# Reading a nanobody interface, swap by swap

A largely helical protein surface that mixes aromatic and aliphatic side chains with charged ones poses a chemical problem: a binder must cover the oily parts without stranding charges away from water. Here that surface belongs to a PIN domain-containing protein from Bacillaceae, and the binder is a nanobody (VHH) with three binding loops, CDR1 to CDR3.

Target sequence: MYILDTNIIIRFLTNDDEEQSLVAYRVFEKAVNGEFAFLLHPLVVAECCWVLESKRYGYTKGEIASKLKQIMEASCIKTIDKEVVGKALDDYARCSVDFADAYLSALAQHTSSIQGIITWNEKDFRRLGVECYMPESII

Starting nanobody: QLQLVESGGGLVQAGGSMRLSCAASGTHIIIGMGWHRQAPGKQRELVAKIANDYIYYDDSVKGRFTISRDNTKNTVYLQMNSLKVEDTAVYYCAAILLGDADRIYWGQGTQVTVSS

The predicted pose of the binder on its target:
Amino acid sequence: MYILDTNIIIRFLTNDDEEQSLVAYRVFEKAVNGEFAFLLHPLVVAECCWVLESKRYGYTKGEIASKLKQIMEASCIKTIDKEVVGKALDDYARCSVDFADAYLSALAQHTSSIQGIITWNEKDFRRLGVECYMPESII
Amino acid sequence: QLQLVESGGGLVQAGGSMRLSCAASGTHIIIGMGWHRQAPGKQRELVAKIANDYIYYDDSVKGRFTISRDNTKNTVYLQMNSLKVEDTAVYYCAAILLGDADRIYWGQGTQVTVSS
Repeated sequence: MYILDTNIIIRFLTNDDEEQSLVAYRVFEKAVNGEFAFLLHPLVVAECCWVLESKRYGYTKGEIASKLKQIMEASCIKTIDKEVVGKALDDYARCSVDFADAYLSALAQHTSSIQGIITWNEKDFRRLGVECYMPESII
Repeated sequence: QLQLVESGGGLVQAGGSMRLSCAASGTHIIIGMGWHRQAPGKQRELVAKIANDYIYYDDSVKGRFTISRDNTKNTVYLQMNSLKVEDTAVYYCAAILLGDADRIYWGQGTQVTVSS
């Protein structure tokens, strides 16, 4: 099993480097055929969102969520915190918020011992439907 | 949803050429595309398949058929040269999705008829 790095995913999804994108595609094909598997970390998912949204690539949040969820659903991909990451991607696209905020919201909503989010940015967390508190309110 | 739309079939004389096209629509990530064919009374058989840098041909078409892919349009082509009566079949576009790699998705097929 290998850890799947951000640049492999970017080359695969964007096809923006003729040589490296071909190699990335072949790597995914071999994995789909059962030759090996990948571990996908939430940090890599977050970086993919940030890179693909950048001016260089200009993808919409909806496009990014759709592509990354398809990667997560591949039988050769094991995603750490898959349910949390899947919900975070859905909320990222639906609510037009940064992936980091969507991930924190999904994690809090998935974890019964978490009361909510401490933030000065209540607007985005209210859009996500998660309990949020100003730092001043808990001192 | 994935839709595969084939075009380019028809009638051609033996020794002639024909090009098939298949365009995939939708948001799905396609890991591989190819062509199968089914002659009257026979089982569907793989003719050619392509994933970026890997290409396979059935021995019966090697040297005569060429598969290629336009990744920017999710379109696969089959250039068929030196056609034989035995190449007469319904040609089906096929795709394998990243998220559902155990299933082959099929187009509706296009008839290729080679007359002597």

Every structure and binding outcome here is computed rather than measured. Numbering runs sequentially along each chain and follows no antibody scheme. Swaps are always in the binder, and each variant is made from and compared with the running best, initially the starting nanobody.

## 1. I29E and D53Y

Binder I29, in CDR1, lies against target F12, K67 and Q70, while D53, in CDR2, forms a salt bridge with target R26. Is binding better after these swaps, or not?

Prediction: Not better; it is expected to be far worse. No reliable pose emerges. Burying a charge and removing a salt bridge could both contribute.

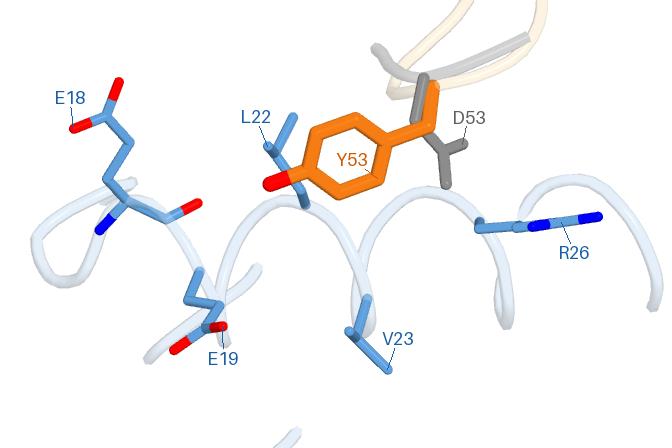
D53Y overlaid on the earlier pose near target L22 and R26, with the old side chain gray, the new orange and target residues blue. Dashes in these pictures mark polar contacts in a single prediction; the text counts only contacts that most of the models share.

## 2. H28N and G99A

Binder H28 (CDR1) only grazes target K67 and Q70, and G99 (CDR3) skims target Q70, E73 and A74. What is the expected effect on binding?

Prediction: Binding is expected to improve, and this variant becomes the running best. Binder N28 stays peripheral, while A99 rests against target Q70. The added methyl group may supply useful packing, though neither swap is tested alone.

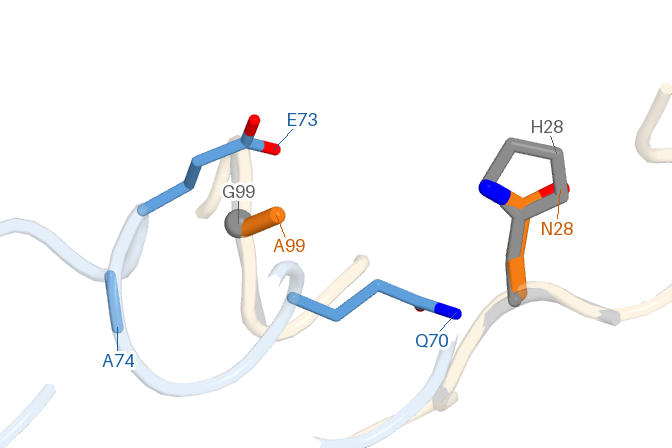
G99A and H28N with target Q70, E73 and A74.

## 3. N28F and A101P

Binder N28 brushes target Q70, and A101 (CDR3) sits against target V32. Do these swaps weaken or strengthen the grip?

Prediction: They weaken the modelled grip. Both new residues keep the old contacts, but binder I31 loses its packing with target F12, and A99 with target Q70. Proline's rigid backbone may reshape CDR3.

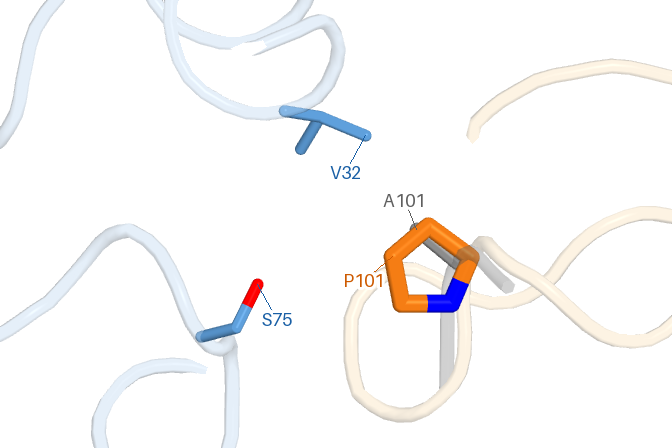
A101P with target V32 and S75.

## 4. I31H and Y54R

Binder I31 (CDR1) meets target F12 and F28, while Y54 (CDR2) hardly reaches target E29. True or false: these swaps would impair recognition?

Prediction: True, predicted recognition is severely impaired. The binder cannot be placed with confidence. Polar histidine may suit the two aromatic rings poorly, but no contacts are available to confirm this.

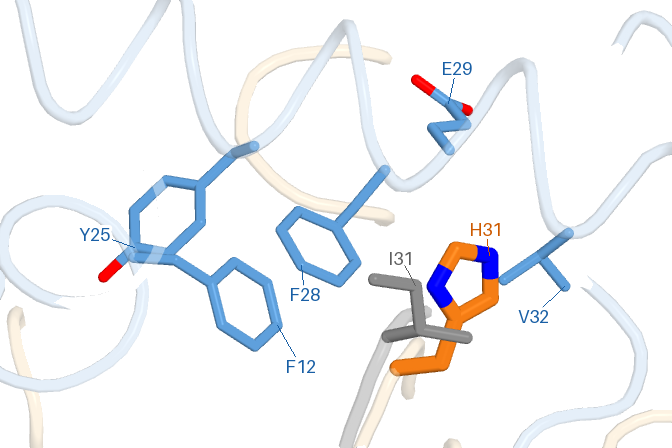
I31H with target F12, F28 and V32.

## 5. A51Y, N52F and Y54R

In the binder's CDR2, A51 contacts target E29, N52 contacts target Y25, and Y54 grazes target E29. Do these swaps affect binding?

Prediction: They seem to: computed binding improves greatly, making this the running best. Binder F52 nestles among target F12, Y25, F28, E29 and V32. Binder Y51 hydrogen-bonds to target N33, and R54 forms a salt bridge with target E29, despite target R26 nearby. The binder's framework K73 also engages target Y25. Covering an aromatic patch while pairing its polar rim probably explains the gain, which belongs to the swaps jointly.

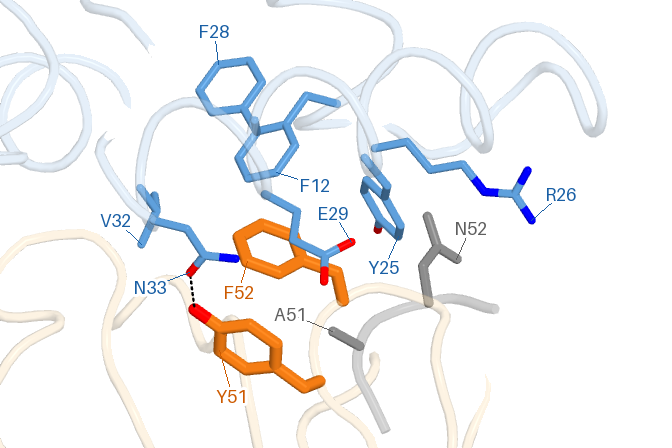
N52F and A51Y with target F12, Y25, F28, E29, V32 and N33.

## 6. T27H, N28L and F52N

Binder T27 (CDR1) hydrogen-bonds to target S66 and, through its backbone, to target K67 and Q70. Binder N28 is peripheral, and F52 covers the aromatic patch. Do these swaps hurt binding?

Prediction: Yes, predicted binding suffers badly. Binder N52 reaches only target Y25, H27 keeps only the bond to target Q70, and L28 remains peripheral. Uncovering the patch is a likely cause.

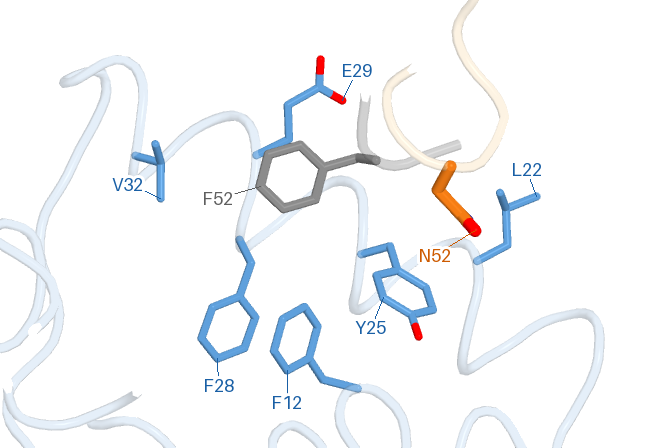
F52N with target F12, Y25, F28 and V32.

## 7. T27Q, Y51Q and R54Q

Binder T27 bonds to target S66, K67 and Q70, Y51 to target N33, and R54 to target E29. Is binding better with three glutamines, or not?

Prediction: No, it is modelled as far worse. Binder Q27 retains just the bond to target Q70, while Q51 and Q54 scarcely reach target E29. Glutamine offers neither a ring nor a charge, which plausibly loosens CDR2.

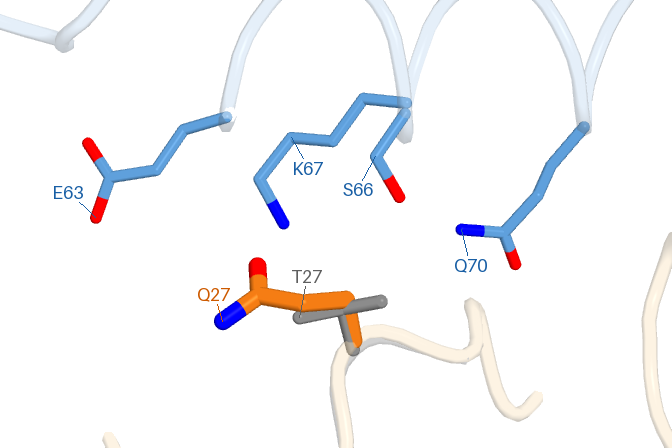
T27Q with target S66, K67 and Q70.

## 8. T27H and Y51L

Binder T27 bonds to target S66, K67 and Q70, while Y51 leans on target E29 and bonds to target N33. What effect should these swaps have?

Prediction: They are expected to diminish binding. Binder H27 again holds only target Q70, and L51 merely grazes target E29. Leucine lacks tyrosine's reach and hydroxyl group, which may account for part of the loss.

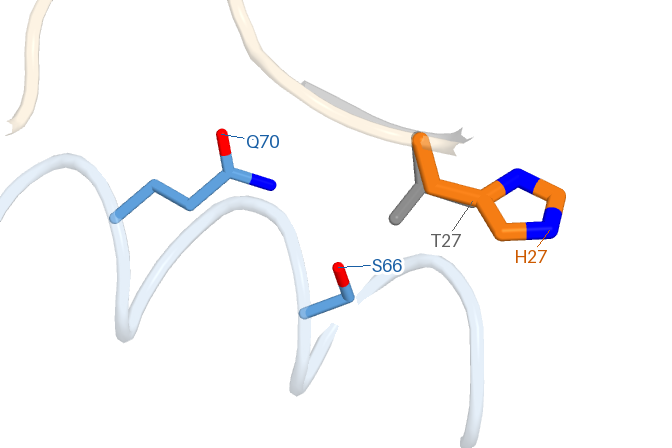
T27H with target S66 and Q70.

## 9. Y51W, F52M and L98D

Binder Y51 and F52 cover the aromatic patch and its rim, while L98 (CDR3) presses against target F12, I71 and A74. Does the grip weaken or strengthen?

Prediction: The computed grip weakens sharply, with no dependable pose. Placing charged aspartate on a nonpolar surface is a plausible cause, although the CDR2 swaps may contribute.

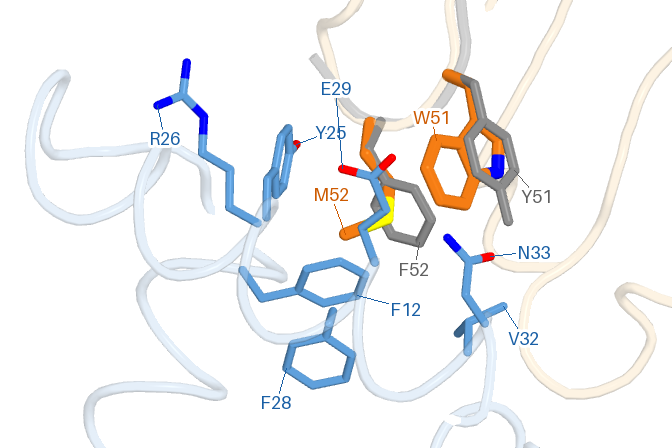
F52M and Y51W overlaid on the earlier pose near target Y25, F28, E29 and N33.

## 10. N28H, I31W and F52D

Binder N28 brushes target K67 and Q70, I31 now rests on target V32, and F52 occupies the aromatic patch. Is it true that these swaps impair recognition?

Prediction: True, modelled recognition is greatly impaired, and the pose shifts. Binder D52 hydrogen-bonds to target S75, W31 skims target E73 and A74, and H28 has no stable partner. The patch probably disfavors a carboxylate, and tryptophan may be too bulky.

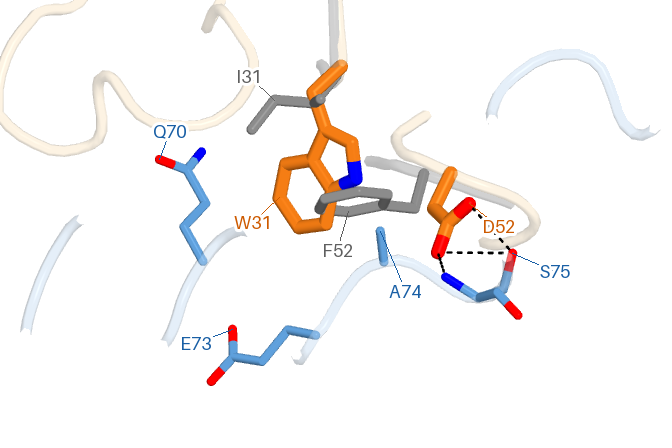
F52D and I31W near target E73, A74 and S75, with the old binder overlaid on the new pose.

## 11. R54K and A99L

Binder R54 pairs with target E29, and A99 sits against target Q70. Do these swaps change how well the nanobody binds?

Prediction: They seem to: predicted binding weakens greatly. Binder K54 makes no lasting contact, L99 only brushes target Q70, and K73 leaves target Y25. The larger leucine may nudge the binder out of position.

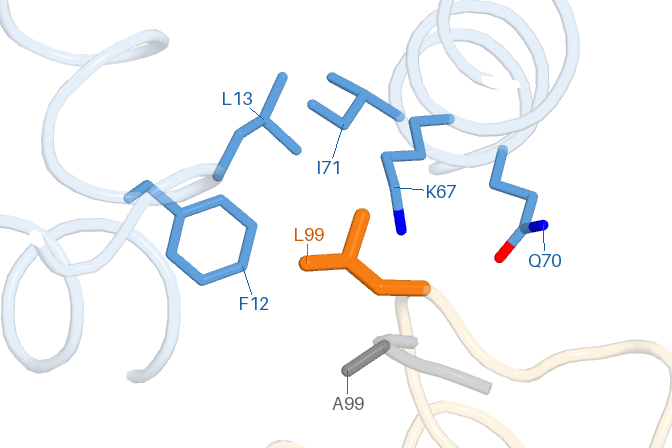
A99L near target K67, Q70 and I71, with the old binder overlaid on the new pose.

## 12. T27V, I31V and D53T

Binder T27 bonds to target S66, K67 and Q70, and I31 touches target V32. Binder D53 meets target L22 and pairs with target R26, close to like-charged target E29. Is there a cost to binding?

Prediction: No, the computed effect is essentially neutral, and the running best stays. Binder V27 bonds only to target Q70, V31 grazes target F12, and T53 lies against target L22 and Y25. The lost hydrogen bonds and salt bridge appear dispensable, unless new packing and reduced repulsion offset them.

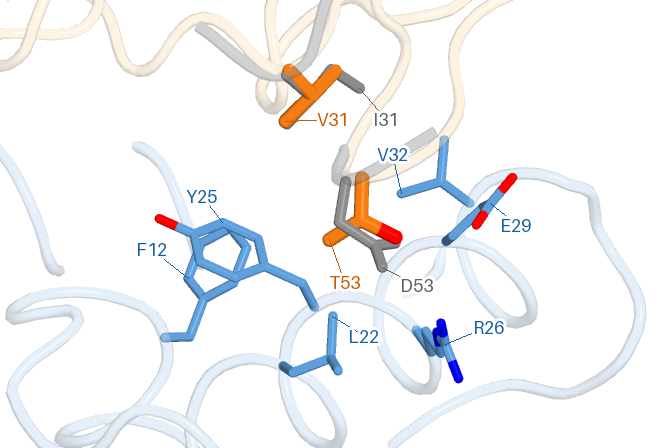
D53T and I31V with target F12, L22, Y25 and R26.

## 13. D53G and R54K

Binder D53 and R54 form salt bridges with target R26 and E29, respectively. Is binding better after these swaps, or not?

Prediction: Not better; predicted binding is about unchanged, and the swaps are not kept. Binder G53 loses contact, but K54 pairs with target E29, and the F52 backbone gains a bond to target R26. Lysine can evidently serve here, which casts suspicion on A99L in variant 11.

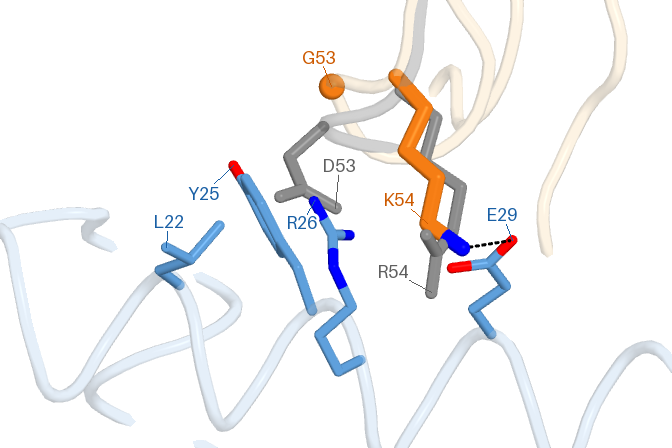
R54K and D53G with target L22, R26 and E29.

## 14. F52M and A99Y

Binder F52 spans the aromatic patch, and A99 contacts target Q70. What is the expected effect of this pair?

Prediction: It is expected to reduce binding. Binder M52 touches the same residues as phenylalanine, while Y99 settles against target E73 instead of Q70. The contacts alone do not explain the loss, but a flexible chain may fit the patch less snugly, or tyrosine may crowd CDR3.

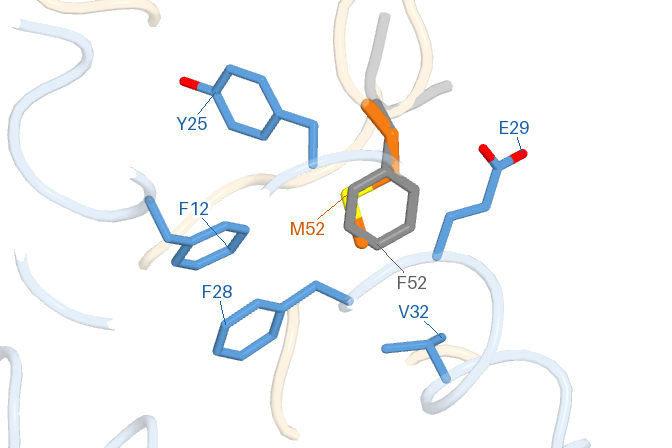
F52M with target F12, Y25, F28, E29 and V32.

## 15. Y51L and A101P

Binder Y51 engages target E29 and N33, while A101 now only skims target V32. Do these swaps loosen or tighten the grip?

Prediction: They loosen the modelled grip. Binder P101 gains packing with target V32, but L51 cannot bond to target N33, and F52 parts from target F12. Both swaps appear in earlier variants predicted to be weaker, so either could be responsible.

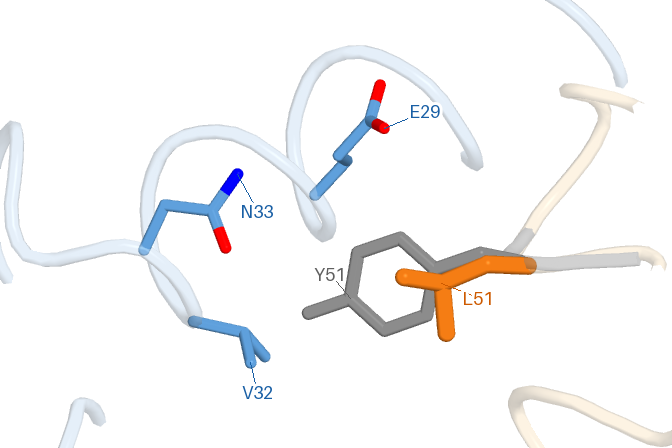
Y51L with target E29, V32 and N33.

## 16. Y51L, R54Y and A99Y

Binder Y51 bonds to target N33, R54 pairs with target E29, and A99 meets target Q70. True or false: recognition would be impaired?

Prediction: True, computed recognition falls steeply. Binder L51 has no steady partner, and Y99 moves to target E73. Binder Y54 hydrogen-bonds to target R26 and touches target E29, but cannot form a salt bridge. Several losses probably add up.

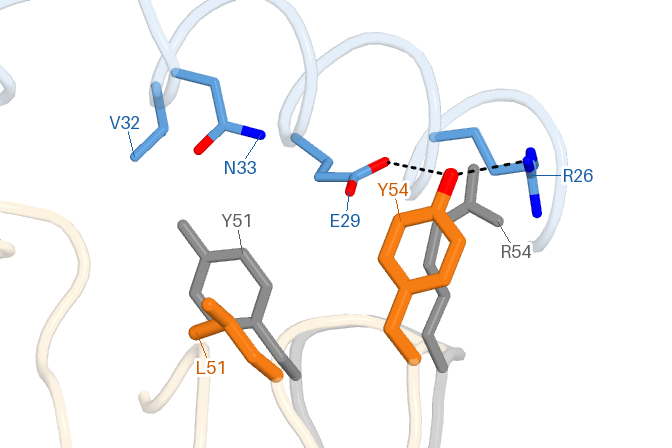
R54Y and Y51L with target R26, E29 and N33.

## 17. I29L and F52Y

Binder I29 lies against target F12, K67 and Q70, and F52 sits in the aromatic patch. Do these swaps affect binding?

Prediction: They appear to: predicted binding weakens. Binder L29 trades target F12 for L13. Binder Y52 bonds to target N15 and contacts target L22 and Y25, leaving most of the patch. Its hydroxyl may draw the ring toward a polar partner, though I29L could also matter.

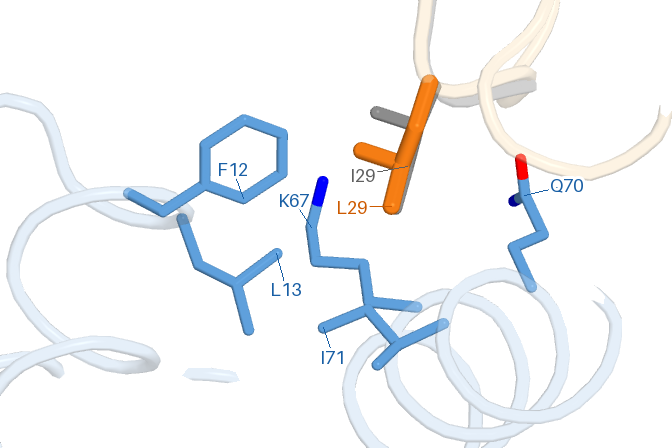
I29L with target F12, L13, K67 and Q70.

## 18. Y51N and R54K

Binder Y51 and R54 both lean on target E29, and Y51 also bonds to target N33. Does this pair hurt binding?

Prediction: Yes, modelled binding suffers. Binder K54 keeps the salt bridge, but N51 hardly reaches target E29, and K73 releases target Y25. Since variant 13 tolerates lysine, losing the tyrosine is the likelier cause.

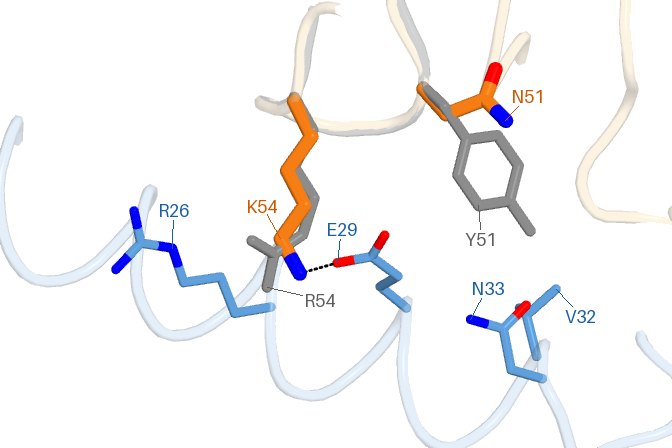
R54K and Y51N with target R26, E29 and N33.

## What this target wants from a binder

The overall best is variant 5, carrying H28N, A51Y, N52F, Y54R and G99A. It is predicted to bind far better than the start, with moderate confidence in its modelled interface.

Final nanobody: QLQLVESGGGLVQAGGSMRLSCAASGTNIIIGMGWHRQAPGKQRELVAKIYFDRIYYDDSVKGRFTISRDNTKNTVYLQMNSLKVEDTAVYYCAAILLADADRIYWGQGTQVTVSS

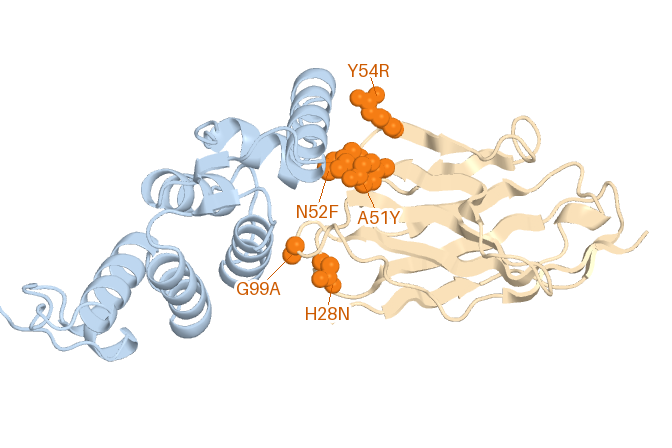
The final complex, with the target pale blue, the binder pale orange and side chains that differ from the start as orange spheres.

The predictions favor a nonpolar center with a well-paired polar rim. In the binder's CDR2, that means phenylalanine at 52 against target F12, Y25, F28 and V32, tyrosine at 51 reaching target N33, and a positive side chain at 54 facing target E29. In the other loops, they favor aliphatic residues at binder positions 29, 31 and 98, and a small alanine at 99 beside target Q70. Binder positions 27 and 53 tolerate some change.

The predictions disfavor acidic residues at binder positions 29, 52 and 98, histidine or tryptophan at 31, replacing either ring at 51 or 52, bulk at 99 and proline at 101. Because every variant combines swaps, each of these preferences remains an inference.